Q: The target is a 4-oxalocrotonate tautomerase-like domain-containing protein from Alphaproteobacteria, with this sequence: MPHVMLHLAAGRSEAEKRRLADALADAVTAAIGSPADTISVAIEDVPMDDWPQFHRREIVARPALLFRPPGYTL

The starting binder is an antibody Fv: VH: QVQLVQSGAEVKKPGASVKVSCKASGYDFDVYLINWMRQAPGQGLEWMGWIRAENGRTTYADKFQGRVTFTLDTSISTAYMELSRLRSDDTAVYYCARGFKMGEIYLVAKWGQGTLVTVSS VL: DVVMTQSPLSLPVTLGQPASISCRSSQSLRVSIGLDQLHWYLQKPGQSPQLLIYLAQYRNWGVPDRFSGSGSGTDFTLKISRVEAEDVGVYYCMQALQTPPTFGQGTKLEIK

Where do they meet?

A: At the target's helical stretch from Met48 to Arg57, and at its loops around Ala10 to Arg12 and Tyr72 to Leu74. Binder residues are marked heavy or light and numbered sequentially along each chain; unmarked residues are the target's. All structures and binding effects here are predicted, not measured in a laboratory. Each variant is built on and compared with the incumbent, the best design so far.

Q: Is the heavy Ala109 to His variant a stronger or weaker binder than the start?

A: Weaker, by prediction. The alanine rests against Asp49, whereas with histidine the complex cannot be modelled reliably. There may be too little room for a ring. The start remains the incumbent.

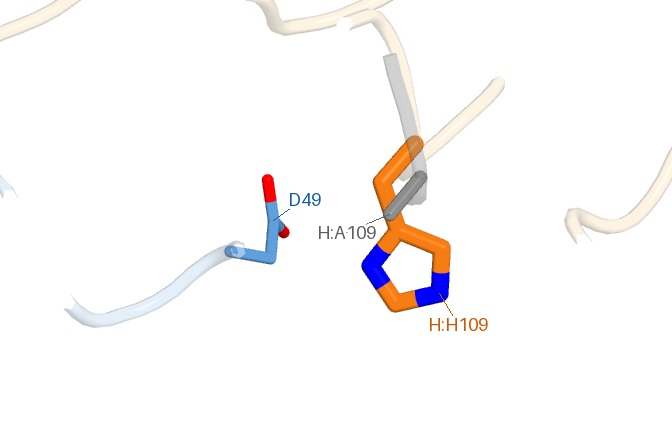
Heavy Ala109 to His beside Asp49, with the old side chain gray, the new one orange and the target blue. Each close-up shows one of several predicted models, with close polar atoms joined by dashes; the text follows the consensus of the predictions, so the two can differ.

Q: Do light Tyr54 to Arg and light Tyr58 to Asp strengthen binding?

A: No, predicted binding gets weaker, so both are dropped. Arginine preserves light Tyr54's hydrogen bond to the Ala10 backbone and its packing against Met48. Aspartate gives up light Tyr58's packing against Gly11 and Arg12 and its hydrogen bond to Arg12, despite having the complementary charge. Light Trp61 also loses Asp45.

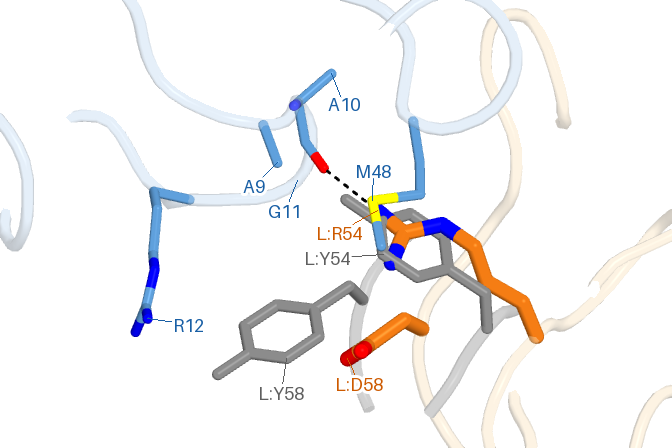
Light Tyr54 to Arg and light Tyr58 to Asp, with Ala10, Gly11, Arg12 and Met48.

Q: Can I order heavy Tyr32 to Trp with light Tyr58 to Lys without losing binding?

A: No, binding is expected to drop, and the incumbent stays. Tryptophan, like tyrosine, bonds to the Asp49 backbone and lies against Pro52 and Gln53. Lysine, however, replaces light Tyr58's contacts with a positive charge near Arg12, making repulsion a plausible cause.

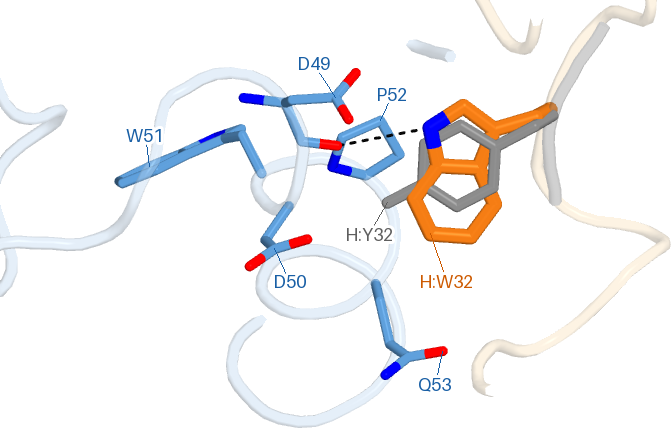
Heavy Tyr32 to Trp, with Asp49, Pro52 and Gln53.

Q: I'm curious whether heavy Arg98 to Leu with heavy Phe100 to Tyr holds the target more firmly.

A: No, less firmly in the prediction, so neither is kept. The arginine forms salt bridges with Asp49 and Asp50 and bonds to the Asp49 backbone, while the phenylalanine covers Met48, Asp49 and Pro52. The variant has no dependable modelled arrangement. Leucine cannot pair with acids, though tyrosine's added hydroxyl might also hurt.

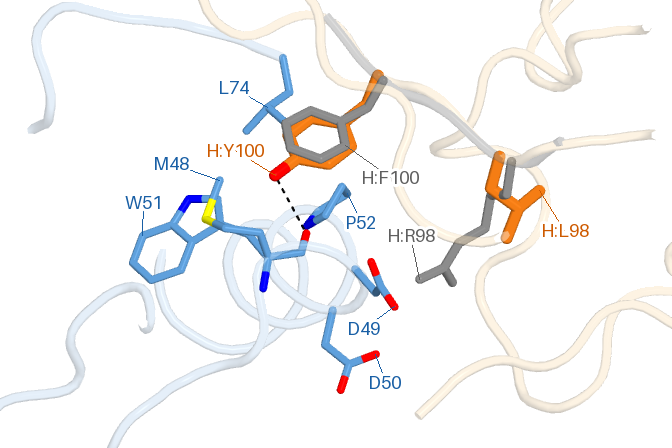
Heavy Arg98 to Leu and heavy Phe100 to Tyr, with Met48, Asp49, Asp50 and Pro52.

Q: Do heavy Asp28 to Ser and heavy Tyr32 to Glu weaken the interaction?

A: Yes, the computed interaction weakens greatly, and both are discarded. The aspartate contacts Gln53 and pairs with Arg57, and the tyrosine spans Asp49, Pro52 and Gln53. The variant's placement is uncertain, but trading a ring for a negative charge near Asp49 and Asp50 is probably unfavorable.

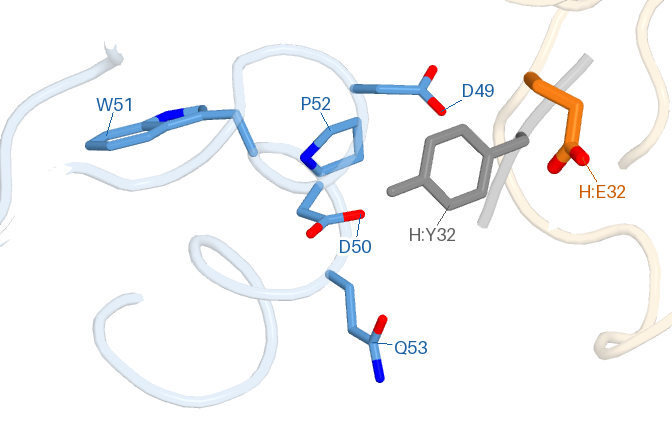
Heavy Tyr32 to Glu, with Asp49, Asp50, Pro52 and Gln53.

Q: Is the variant with heavy Tyr27 to Ser and light Tyr54 to Asn stronger or weaker?

A: Neither, it is predicted to be about on par, and the incumbent stays. Asparagine loses the Ala10 bond and only grazes Met48. Serine gains a hydrogen bond to Arg57, where heavy Tyr27 merely brushes Gln53. Gains and losses may cancel.

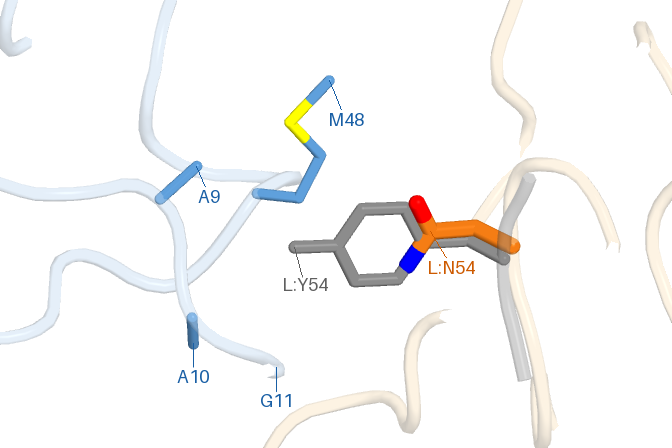
Light Tyr54 to Asn, with Ala10 and Met48.

Q: Do heavy Glu54 to Ala and heavy Leu107 to Phe strengthen binding?

A: Yes, predicted binding strengthens, and this becomes the incumbent. Leucine touches only Met48, while the broader phenylalanine also reaches Asp49. Light Trp61 gains Ala10, though heavy Ile105 leaves Met48. Heavy position 54 has no lasting contact either way, so the ring is the more visible explanation, but neither swap is tested alone.

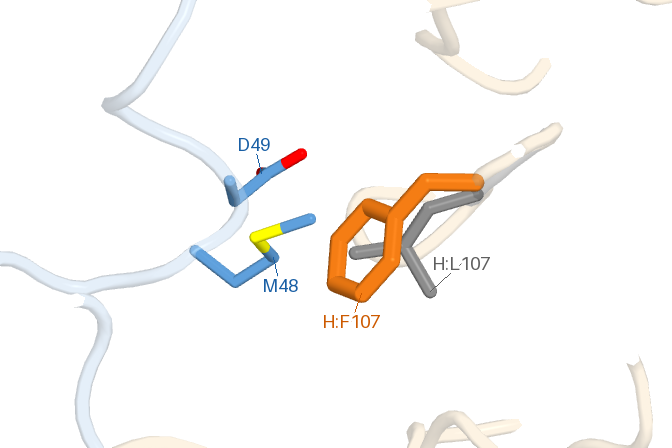
Heavy Leu107 to Phe, with Met48 and Asp49.

Q: Can I order heavy Asp28 to Thr with light Tyr54 to Met without worrying about binding?

A: No, modelled binding falls, so neither carries forward. Threonine keeps the backbone bond to Gln53 but loses the salt bridge, which in this incumbent is with Arg56. Methionine still meets Met48 but lacks a hydroxyl for Ala10. Light Tyr58 also loses its bond to Arg12.

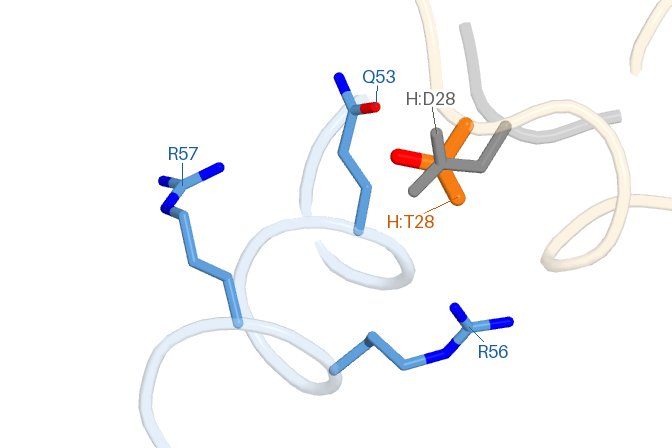
Heavy Asp28 to Thr, with Gln53, Arg56 and Arg57.

Q: Does light Tyr54 to Asn alone leave the target more firmly bound?

A: No, less firmly by prediction, so tyrosine stays. The shorter asparagine holds neither Ala10 nor Met48. Other contacts go too: heavy Met102 with Trp51, and the hydrogen bonds from heavy Gly103 to Thr73 and light Tyr58 to Arg12. The earlier tie may therefore reflect compensation by heavy Ser27, or the different incumbent.

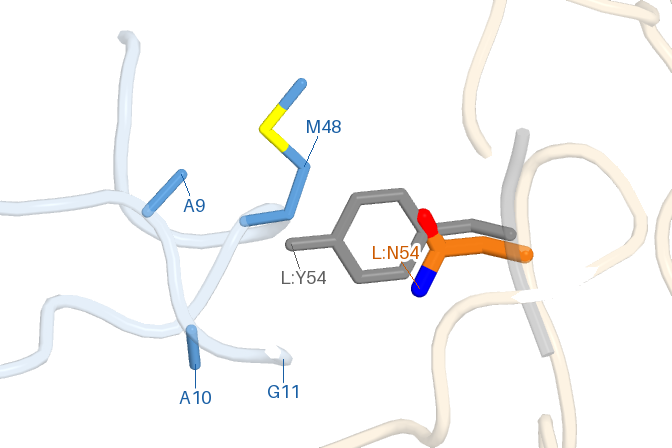
Light Tyr54 to Asn, with Ala9, Ala10, Gly11 and Met48.

Q: Do heavy Arg98 to His and light Tyr58 to Phe weaken the interaction?

A: Yes, the predicted loss is large, and both are dropped. Histidine, shorter and mostly uncharged, makes none of arginine's bonds to Asp49 and Asp50. Phenylalanine still leans on Arg12 but loses the hydrogen bond and the Gly11 contact. Both swaps remove polar links, and their shares cannot be separated.

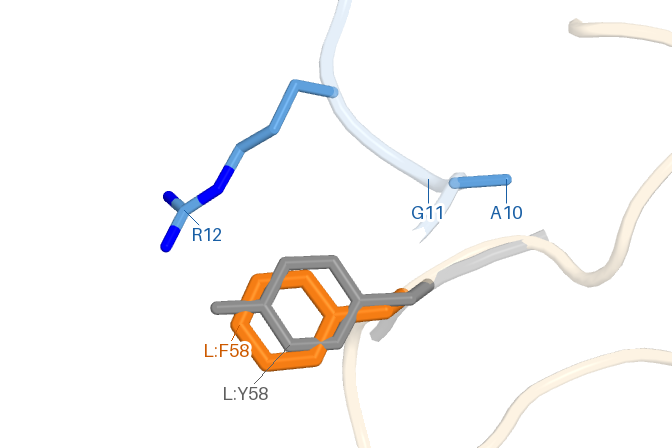
Light Tyr58 to Phe, with Ala10, Gly11 and Arg12.

Q: Is the heavy Val31 to Gln variant stronger or weaker than the incumbent?

A: Stronger, as computed, and it takes over. Valine simply sits against Pro52 and Arg56. Glutamine hydrogen-bonds to the Pro52 backbone and lies along Gln53 and Arg56. Its reach and amide probably explain the gain, which comes even though heavy Arg98 loses its bridge to Asp50.

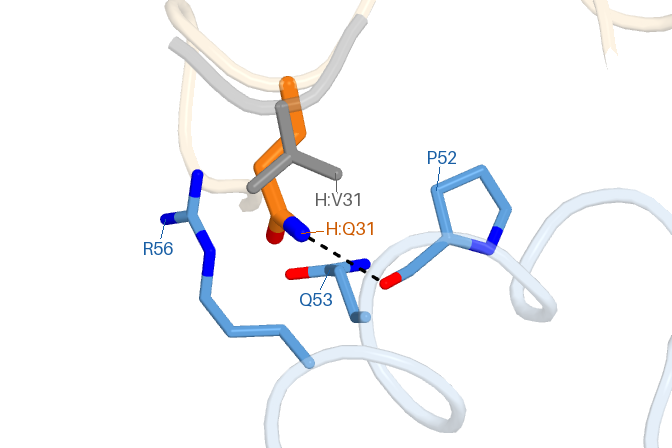
Heavy Val31 to Gln, with Pro52, Gln53 and Arg56.

Q: Do heavy Gln31 to Phe and heavy Met102 to Leu strengthen binding?

A: No, modelled binding gets weaker, and the incumbent stands. Leucine retains methionine's contacts with Trp51, Tyr72 and Leu74. Phenylalanine touches Gln53 and Arg56 but cannot bond to Pro52, and heavy Asp30 loses its salt bridge to Arg56. That points toward heavy position 31 without proving it.

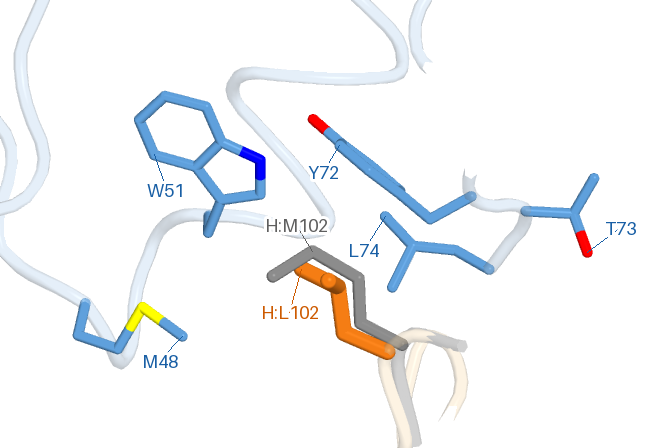
Heavy Met102 to Leu, with Trp51, Tyr72 and Leu74.

Q: Can I order light Tyr54 to Asn with light Arg59 to Tyr without losing binding?

A: No, binding is expected to drop sharply, so neither is kept. Where arginine skims Ala10 and Gly11, the new tyrosine rests on Gly11 and bonds to the Arg12 backbone. Apparently that cannot offset losing light Tyr54's hold on Ala10 and Met48, along with light Tyr58's bond to Arg12.

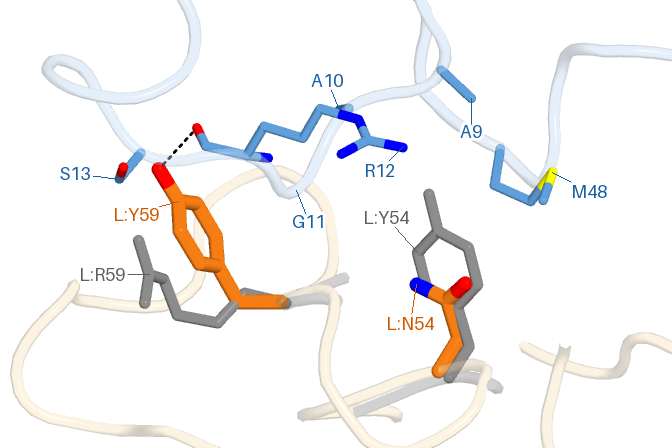
Light Tyr54 to Asn and light Arg59 to Tyr, with Ala10, Gly11, Arg12 and Met48.

Q: I wonder whether light Tyr54 to Val with light Arg59 to Gly holds the target more firmly.

A: No, far less firmly in the prediction, and both are discarded. Valine keeps neither Ala10 nor Met48, and heavy Met102 loses Trp51. Glycine, like arginine, hardly meets the target, although its flexibility might unsettle the binder's loop.

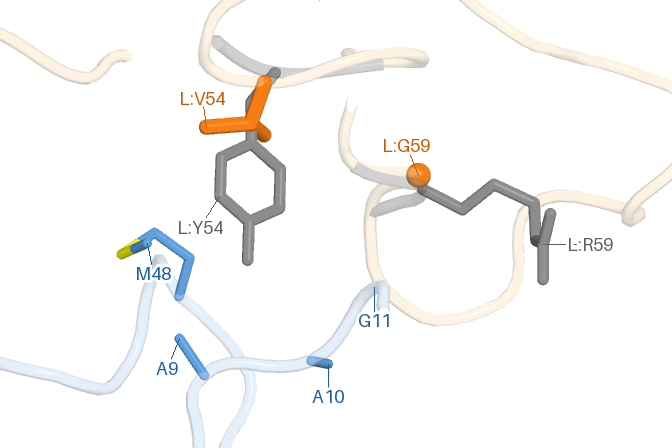
Light Tyr54 to Val and light Arg59 to Gly, with Ala10, Gly11 and Met48.

Q: Do light Gln37 to Met and light Arg59 to Ile weaken the interaction?

A: No, the predicted interaction tightens, making this the incumbent. Arginine's glancing contact gives way to a hydrogen bond between the isoleucine's backbone and that of Gly11, so the side chain may help by positioning the loop. Light position 37 has no stable contact before or after, but could contribute indirectly.

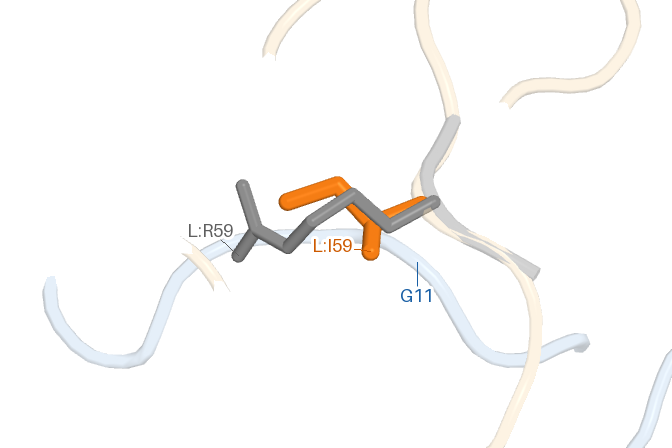
Light Arg59 to Ile, with Gly11.

Q: Is the variant with heavy Asp28 to Glu and heavy Phe107 to Gly stronger or weaker?

A: Much weaker, by prediction, so the incumbent stays. Glutamate preserves the Gln53 bond and the Arg56 salt bridge, while glycine abandons the packing against Met48 and Asp49. Salt bridges gained from heavy Arg98 to Asp50 and heavy Lys110 to Asp49 do not rescue it, suggesting that the ring matters more.

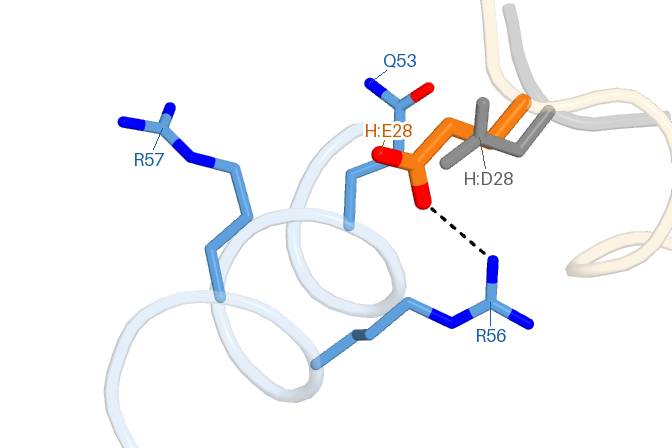
Heavy Asp28 to Glu, with Gln53, Arg56 and Arg57.

Q: Which design is best overall?

A: The one carrying heavy Val31 to Gln, heavy Glu54 to Ala, heavy Leu107 to Phe, light Gln37 to Met and light Arg59 to Ile. It is predicted to bind far better than the start, with a confidently modelled interface. Its sequence is: VH: QVQLVQSGAEVKKPGASVKVSCKASGYDFDQYLINWMRQAPGQGLEWMGWIRAANGRTTYADKFQGRVTFTLDTSISTAYMELSRLRSDDTAVYYCARGFKMGEIYFVAKWGQGTLVTVSS VL: DVVMTQSPLSLPVTLGQPASISCRSSQSLRVSIGLDMLHWYLQKPGQSPQLLIYLAQYINWGVPDRFSGSGSGTDFTLKISRVEAEDVGVYYCMQALQTPPTFGQGTKLEIK

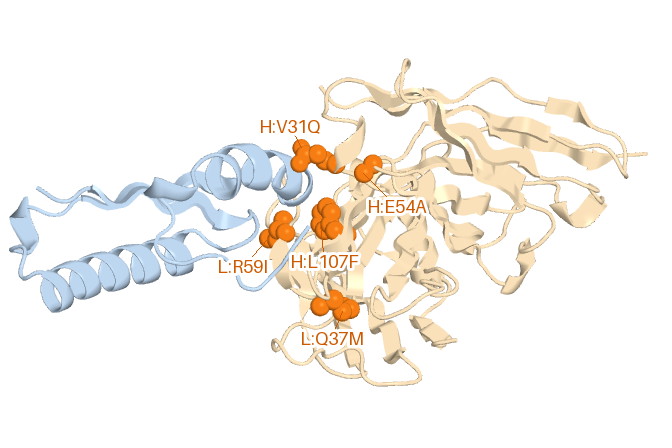
The whole final complex, with the target pale blue, the binder pale orange and side chains that differ from the start as orange spheres.

Q: What does this target want from a binder?

A: The predictions favor aromatic rings around Met48: heavy Phe100, heavy Phe107 and light Tyr54, which also bonds to Ala10. They favor complementary charges, with heavy Arg98 at Asp49 and heavy Asp28 and heavy Asp30 at Arg56, and a hydrophobic side chain such as heavy Met102 against Trp51, Tyr72 and Leu74. They also favor hydrogen bonds to the target's backbone, from heavy Gln31, heavy Tyr32 and the main chains of heavy Gly103 and light Ile59, while light Tyr58 offers Arg12 both a ring and a hydroxyl.

They argue against bulk at heavy 109, shrinking light 54 or heavy 107, removing the charge at heavy 98, and placing like charges near Arg12 or Asp49. Most of that evidence comes from paired swaps, so the firmest preferences are glutamine over valine at heavy 31, alanine over histidine at heavy 109, and tyrosine over asparagine at light 54.